Biochemist: The target is a nucleotidyltransferase domain-containing protein from an Acidobacteriota bacterium: MSSTRRDYPNLLGVFFAARPDGVLSAYLFGSHANDRAHRESDIDIAVLLDRRALASKRERFEARLKLTSPLAAALGTGAIDIVVLNDAPPHLTRRIMTEGIRVFCVDMEADHAARRMALLRAADLEPFLRRARAVKLRAIAR

The starting design is an 88-residue minibinder: DREAARRFNRALRAYARGGSSEDAEALFEAMFELLRSQSDDGDLADERRRRMRRIRREMGFDDGDDGDAKSEFLSLLFTEEELRAAAR

Predicted complex (target, then binder):
């Protein structure tokens, strides 16, 4: 049964068309977005949530939890992983929004703004990561 | 700081062998301590401290329930080869 559900982008689009509370856009990413999935692979889903409706990180965490069972039912599997783009690290957010498949979007301006911010924050973080890698290598070599 | 490097290498070995959320947390904190101990003195030190606090906040590290964020950060820093070597 799970091996015949290759059309996850369409299933997700149908699911999110019901407009779950607070979801502005949604993405499929990871192995299922790249056609590299194995039968046992998790389905990686990301959502951009409306900060006006879900202002706190706790509220957004609860919204993620509320999505889990309905998504699992809609996809026919419990092997799913849901990322909240609002609270994800910048490099992950950038990868999801630039390399993933956007399966739903009700607010294109908010989606584009989130993508731009993730790009800026990831670029700002990169010099720190480069230094961290260098410091790490010196510490390991000792 | 040799003590920071020793704590870092111990945490790295534990994470490479176990990989639990506690191991990831310990390695994350040891990495930041190591970075802090390697900071330049003088005019740039305050700017670098502010940048480190900003990065911790932006990566989601300040909120307690951020184990996934810490694991994602660690995956940006360590290769699988480095982890295998540390586990020995």
């Amino acid at each position: 049964m799970s091996s015949t559900r290759r059309d996850y982008p369409n299933l997700l689009g149908v699911f999110f068309a019901a407009r779950p509370d607070g979801v502005l856009s949604a993405y499929l990413f990871g192995s299922h977005a790249n056609d590299r999935a194995h039968r046992e692979s998790d389905i990686d889903i990301a959502v951009l949530l409306d900060r006006r409706a879900l202002a706190s990180k706790r509220e957004r965490f609860e919204a993620r939890l509320k999505l889990t069972s309905p998504l699992a039912a809609a996809l026919g599997t419990g092997a799913i992983d849901i990322v909240v783009l609002n609270d994800a690290p910048p490099h992950l957010t950038r990868r999801i929004m630039t390399e993933g498949i956007r399966v739903f979007c009700v607010d294109m301006e908010a989606d584009h703004a989130a993508r731009r911010m993730a790009l800026l924050r990831a670029a700002d973080l990169e010099p720190f990561l480069r230094r961290a890698r260098a410091v790490k290598l010196r510490a390991i070599a000792r | 700081d040799r003590e920071a490097a020793r704590r870092f290498n111990r945490a790295l070995r534990a994470y490479a062998r176990g990989g639990s959320s506690e191991d990831a947390e310990a390695l994350f904190e040891a990495m930041f301590e190591l970075l802090r101990s390697q900071s330049d003195d003088g005019d740039l030190a305050d700017e670098r401290r502010r940048r480190m606090r900003r990065i911790r906040r932006e990566m989601g590290f300040d909120d307690g329930d951020d184990g996934d964020a810490k694991s994602e950060f660690l995956s940006l820093l360590f290769t699988e080869e480095e982890l295998r070597a540390a586990a020995r």

Where do they meet?

Structural biologist: Mainly along a helical stretch of the target from Asp124 to Ile140, where nonpolar Leu125, Phe128, Leu129 and Val135 lie among charged Asp124, Arg131 and Lys136. The binder also reaches a patch around target Pro89 and Leu92. All the structures and binding effects here are computed, and none is measured.

Biochemist: What does Ala5Trp do? In binder helix 1, Ala5 only grazes target Ala139.

Structural biologist: Computed binding goes down. The mutant has no reliable placement on the target, so I can only suggest that the indole is too bulky for this edge.

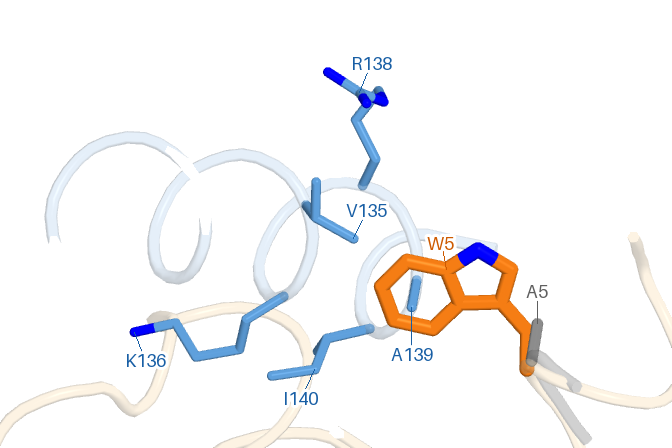
Ala5Trp is overlaid on the earlier pose near target Ala139 and Ile140, with the old side chain gray, the new one orange and the target's residues blue. These views use one predicted model apiece and draw its polar contacts as dashes; a bond that most other predictions lack is treated as absent in the text.

Biochemist: And Asn9Tyr with Glu82Lys? Asn9 in helix 1 hydrogen-bonds to the backbone of target Ala139, and Glu82 in helix 5 forms a salt bridge with target Lys136.

Structural biologist: Predicted binding is far weaker, and the new contacts are uncertain. Tyrosine probably cannot reproduce the short amide's hydrogen bond, and lysine would face another positive charge. Either or both could be responsible.

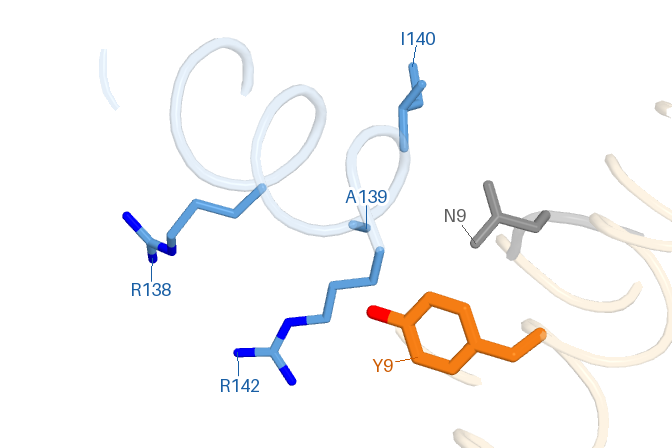
Asn9Tyr is overlaid on the earlier pose beside target Arg138, Ala139 and Ile140.

Biochemist: What about Ser39Tyr with Phe73Ile? Loop residue Ser39 brushes target Arg131, while Phe73 in helix 4 rests against target Phe128.

Structural biologist: The pair ranks lower, with no dependable pose. Losing contact between aromatic rings is a plausible cost, but I cannot separate that from the added bulk in the loop.

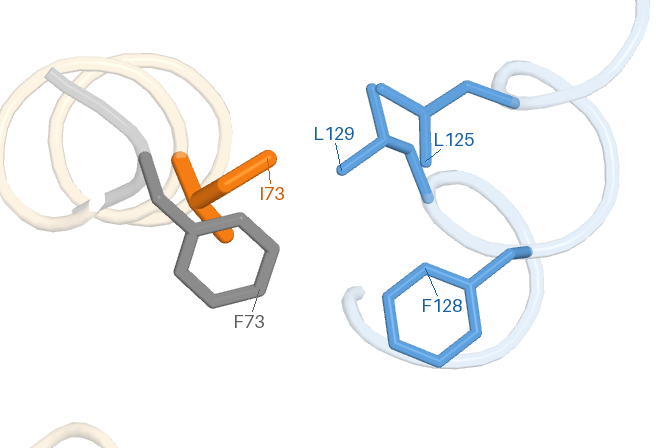
Phe73Ile is overlaid on the earlier pose near target Leu125, Phe128 and Leu129.

Biochemist: Gln38 in helix 2 lies against target Val135. How does Gln38Leu fare?

Structural biologist: It is expected to hurt. Leucine seems a natural partner for valine, so perhaps glutamine's reach or polar tip matters. The modelled complex is too uncertain to tell.

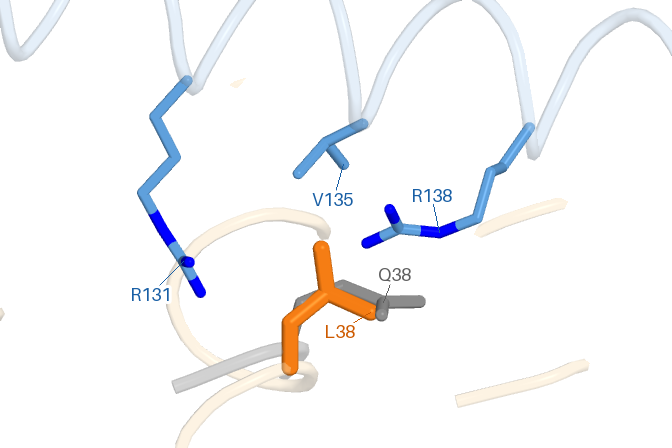
Gln38Leu is overlaid on the earlier pose near target Arg131, Val135 and Arg138.

Biochemist: Take Phe8Tyr with Ile55Phe. Phe8 in helix 1 touches target Lys136, Ala139 and Ile140, and Ile55 in helix 3 meets target Leu125 and Phe128.

Structural biologist: This mutant is expected to be a weaker binder, and its placement is unresolved. Both mutations enlarge side chains already in contact with the target, so crowding is possible at either site.

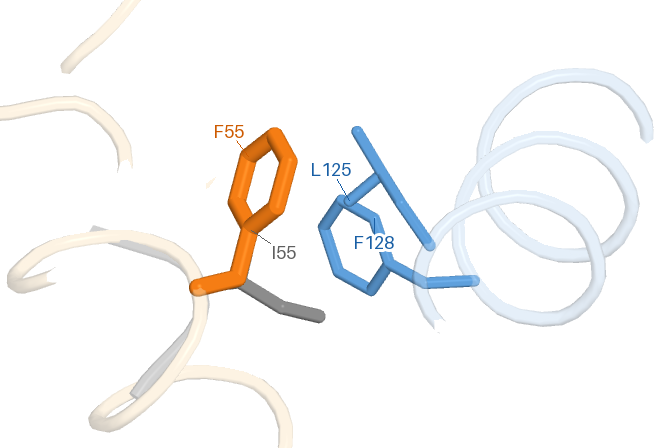
Ile55Phe is overlaid on the earlier pose beside target Leu125 and Phe128.

Biochemist: And Leu35Val? In helix 2, Leu35 sits among target Phe128, Ala132 and Val135.

Structural biologist: Predicted binding is weaker. No trustworthy pose emerges, but valine is shorter and less favorable in a helix, and may fail to span that surface.

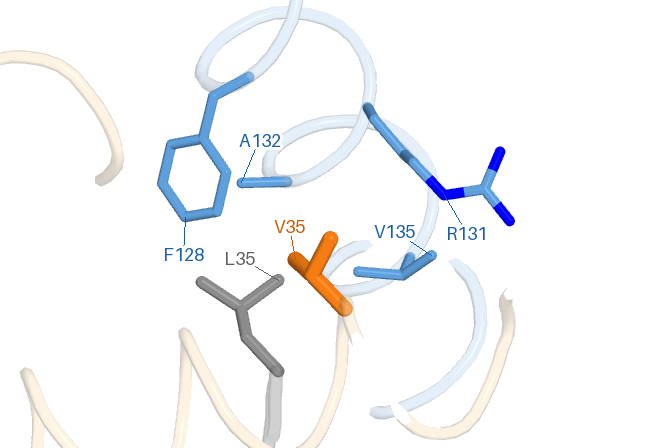
Leu35Val is shown with target Phe128, Arg131, Ala132 and Val135.

Biochemist: What happens with Glu72Ile and Phe78Tyr? Glu72 in helix 4 touches target Leu92, and Phe78, in a loop, leans on target Lys136.

Structural biologist: Together they lower computed binding. With two mutations and no clear bound arrangement, I cannot assign the loss to either.

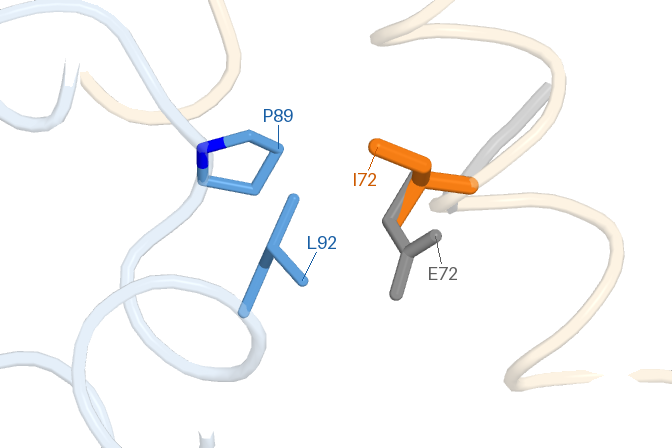
Glu72Ile is overlaid on the earlier pose near target Pro89 and Leu92.

Biochemist: How about Glu72Asn alone, at that same contact with target Leu92?

Structural biologist: It ranks lower, so the starting sequence remains the best design so far. The contacts are uncertain, though a shorter polar side chain presumably offers the leucine less surface.

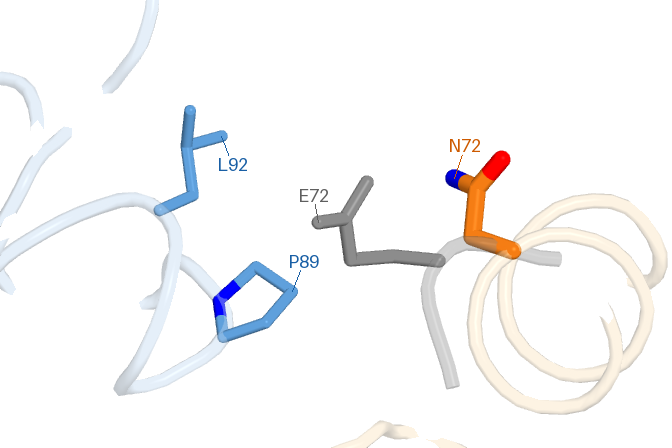
Glu72Asn is shown beside target Pro89 and Leu92.

Biochemist: Glu58 in helix 3 sits near target Asp124, which is also negative. What does Glu58Trp do?

Structural biologist: Computed binding goes up, and the mutation is carried forward. Trp58 lies against target Pro90, Arg121 and Leu125, so it probably both relieves repulsion and buries more surface. Elsewhere, binder Leu35 gains contact with target Arg131, and binder Arg51 with target Asp124 and Pro127, although binder Asp63 loses its salt bridge to target Lys57.

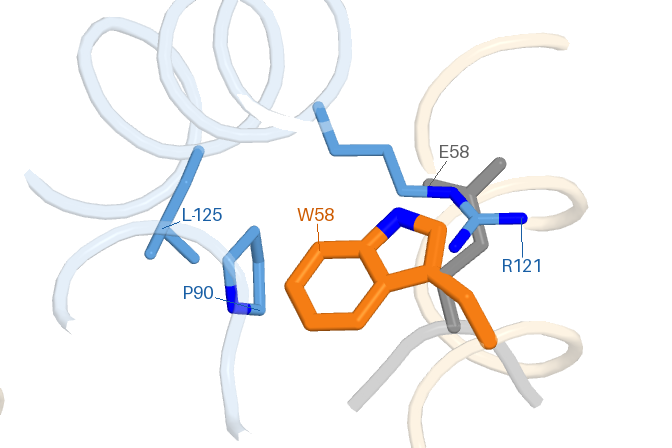
Glu58Trp is shown with target Pro90, Arg121 and Leu125.

Biochemist: On that background, what about Gln38Asn, where the glutamine touches target Val135?

Structural biologist: Predicted binding is much weaker, with no settled pose. Asparagine keeps the amide but is one carbon shorter. Since leucine also ranks lower here, I infer that glutamine's length matters, perhaps together with its polarity.

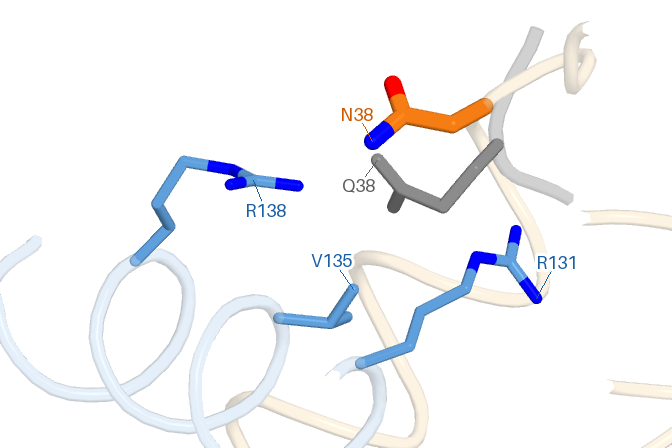
Gln38Asn is overlaid on the earlier pose near target Arg131, Val135 and Arg138.

Biochemist: Consider Arg48Asp with Met59Phe, both in helix 3. Arg48 touches target Arg131, positive against positive. Met59, which meets target Pro89 in the starting design, now has no consistent partner.

Structural biologist: The pair is expected to help, and both join the best design so far. Asp48 forms a salt bridge with target Arg131 and touches Phe128, while Phe59 covers target Pro89 and Pro90. Opposite charges attract, and aromatic faces suit proline rings, so either mutation could contribute.

The surroundings shift too. Binder Leu44 meets target Arg131, and the bridge from binder Asp63 to target Lys57 returns. However, binder Phe32 leaves target Phe128, binder Leu35 and Arg51 lose hydrogen bonds, and Arg51 comes near the like charge of target Arg131.

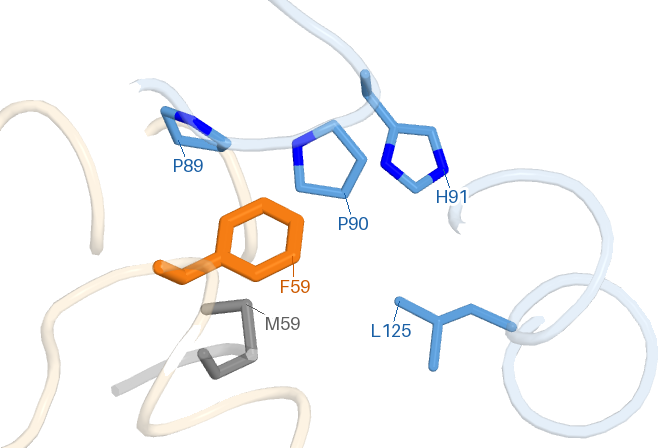
Met59Phe is shown with target Pro89, Pro90, His91 and Leu125.

Biochemist: What if Phe59Gly then removes the ring lying on those target prolines?

Structural biologist: Computed binding goes down. Gly59 makes no lasting target contact, and binder Leu76 loses target Leu129, though binder Arg51 regains its hydrogen bond to target Asp124 and binder Met52 meets target Phe128. This suggests the ring is useful, but glycine may also loosen the helix.

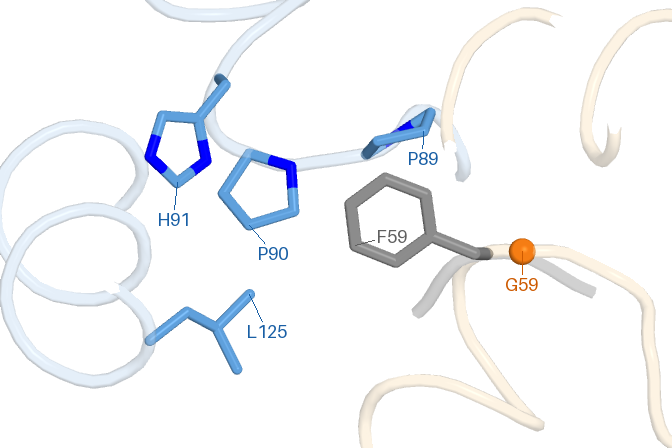
Phe59Gly is shown near target Pro89, Pro90, His91 and Leu125.

Biochemist: And Leu35Ile? Leu35 currently touches target Phe128, Arg131, Ala132 and Val135.

Structural biologist: The ranking is essentially unchanged, so leucine stays. Ile35 holds those contacts except Arg131, and binder Arg51 recovers its hydrogen bond to the backbone of target Asp124. Isoleucine branches as valine does, so valine's earlier result may reflect size more than branching, although the backgrounds differ.

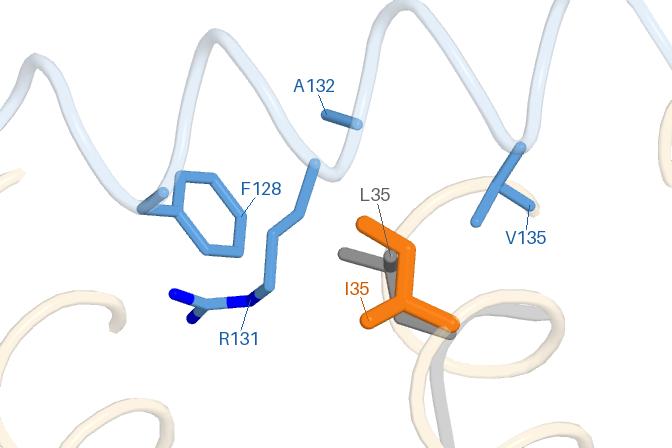
Leu35Ile is shown among target Phe128, Arg131, Ala132 and Val135.

Biochemist: Ser37 in helix 2 has no regular contact with the target. What comes of Ser37Ala?

Structural biologist: The mutant is expected to be a stronger binder and becomes the best design so far. Ala37 has no regular partner either, so direct contact does not explain it. Alanine favors helices and may steady this one. Consistent with that, binder Met31 gains target Val135 and binder Leu34 gains target Ala139. Binder Arg51 also hydrogen-bonds to the backbone of target Asp124 again.

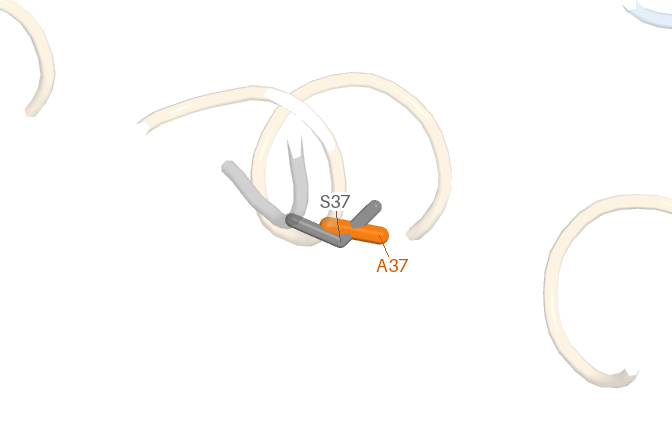
Ser37Ala is shown with no target residue close enough to draw.

Biochemist: What about Ala5Thr, where the alanine just skims target Ala139?

Structural biologist: Predicted binding stays about level, and alanine is retained. Thr5 makes fuller contact with target Ala139, but binder Leu34 loses that same partner and binder Arg51 leaves target Phe128. The changes may simply cancel.

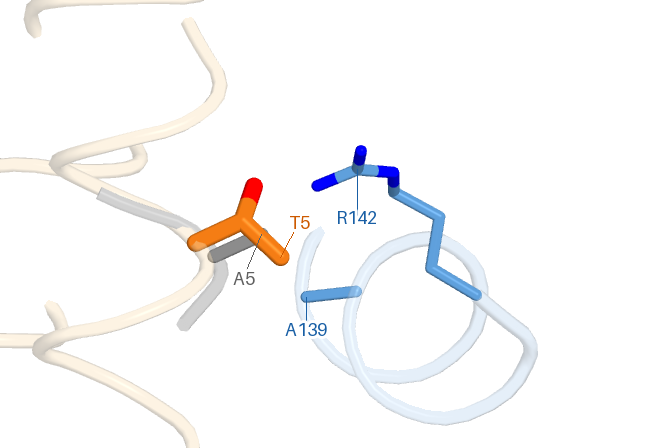
Ala5Thr is shown beside target Ala139 and Arg142.

Biochemist: Trp58 spans target Pro90, Arg121 and Leu125. How does Trp58Leu compare?

Structural biologist: It ranks lower. Leu58 reaches only target Pro90, and binder Met31 loses target Val135. Leucine is uncharged too, so tryptophan's broad ring seems to offer something beyond removing the original negative charge.

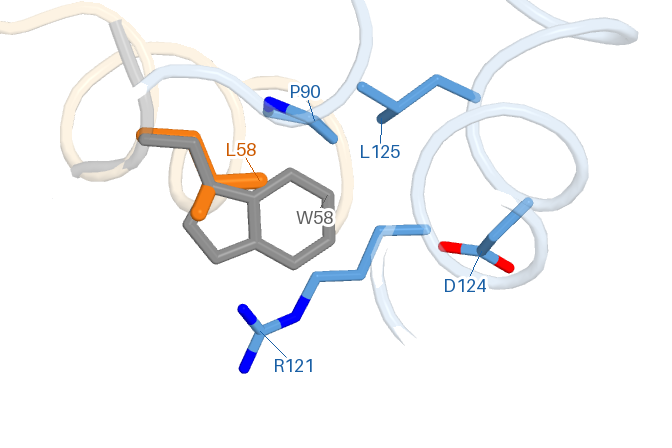
Trp58Leu is shown with target Pro90, Arg121, Asp124 and Leu125.

Biochemist: And Phe73Val? In the best design so far, Phe73 rests on target Leu129.

Structural biologist: Computed binding drops sharply. Val73 has no persistent target contact, and binder Met31 loses target Val135, though binder Leu35 picks up target Arg131. Valine probably leaves a gap where the ring sits. That fits the earlier mutant containing Phe73Ile, although its second mutation clouds the comparison.

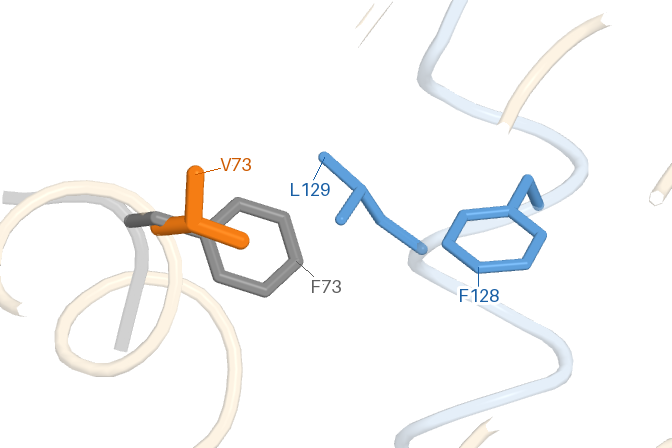
Phe73Val is shown near target Phe128 and Leu129.

Biochemist: What does Glu72Ile do by itself? Glu72 now touches target Leu92 and forms a salt bridge with target Arg95.

Structural biologist: Predicted binding is stronger, and the mutation is kept. Ile72 gives up the salt bridge but nestles against target Pro89 and Leu92. That patch seems to prefer a nonpolar side chain to glutamate or asparagine. The lower rank of the earlier pairing could come from Phe78Tyr or from the different background.

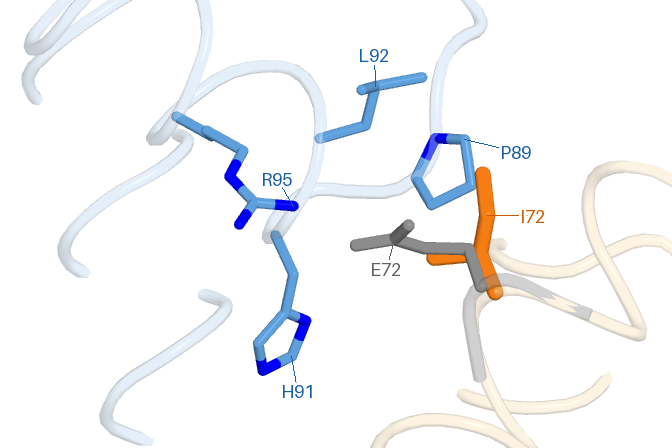
Glu72Ile is shown with target Pro89, His91, Leu92 and Arg95.

Biochemist: Which design is best overall?

Structural biologist: The one carrying Ser37Ala, Arg48Asp, Glu58Trp, Met59Phe and Glu72Ile. It ranks far higher than the start, and its interface is predicted with confidence. Its sequence is: DREAARRFNRALRAYARGGSSEDAEALFEAMFELLRAQSDDGDLADEDRRRMRRIRRWFGFDDGDDGDAKSIFLSLLFTEEELRAAAR

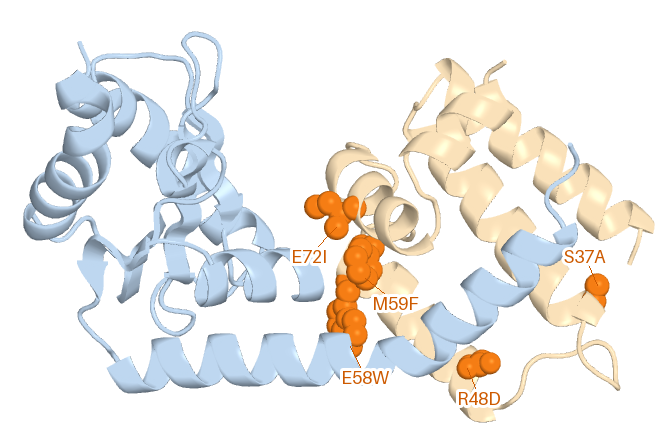
The whole final complex is shown with the target pale blue, the binder pale orange and the side chains that differ from the start as orange spheres.

Biochemist: So what does this target want from a binder?

Structural biologist: The predictions favor broad nonpolar coverage. Binder position 35 suits leucine or isoleucine against target Phe128, Ala132 and Val135, while Ile55 covers target Leu125 and Phe128, and Phe73 reaches target Leu129. Around target Pro89, Pro90 and Leu92, they favor tryptophan at binder position 58, phenylalanine at 59 and isoleucine at 72.

The preferred design also pairs charges: binder Asp48 with target Arg131, binder Arg51 and Arg54 with target Asp124, and binder Glu82 with target Lys136, though no mutant isolates those bridges. It keeps binder Gln38 against target Val135 and binder Asn9 at the backbone of target Ala139, with a helix-friendly alanine at binder position 37.

The predictions argue against shrinking binder residues 35, 38, 58, 59 or 73, and against tryptophan at position 5. Introducing like charges across the interface also looks unfavorable. Added hydrophobicity is expected to help where the side chain fits a nonpolar surface, but as Gln38Leu suggests, a nonpolar neighbor alone is no guarantee.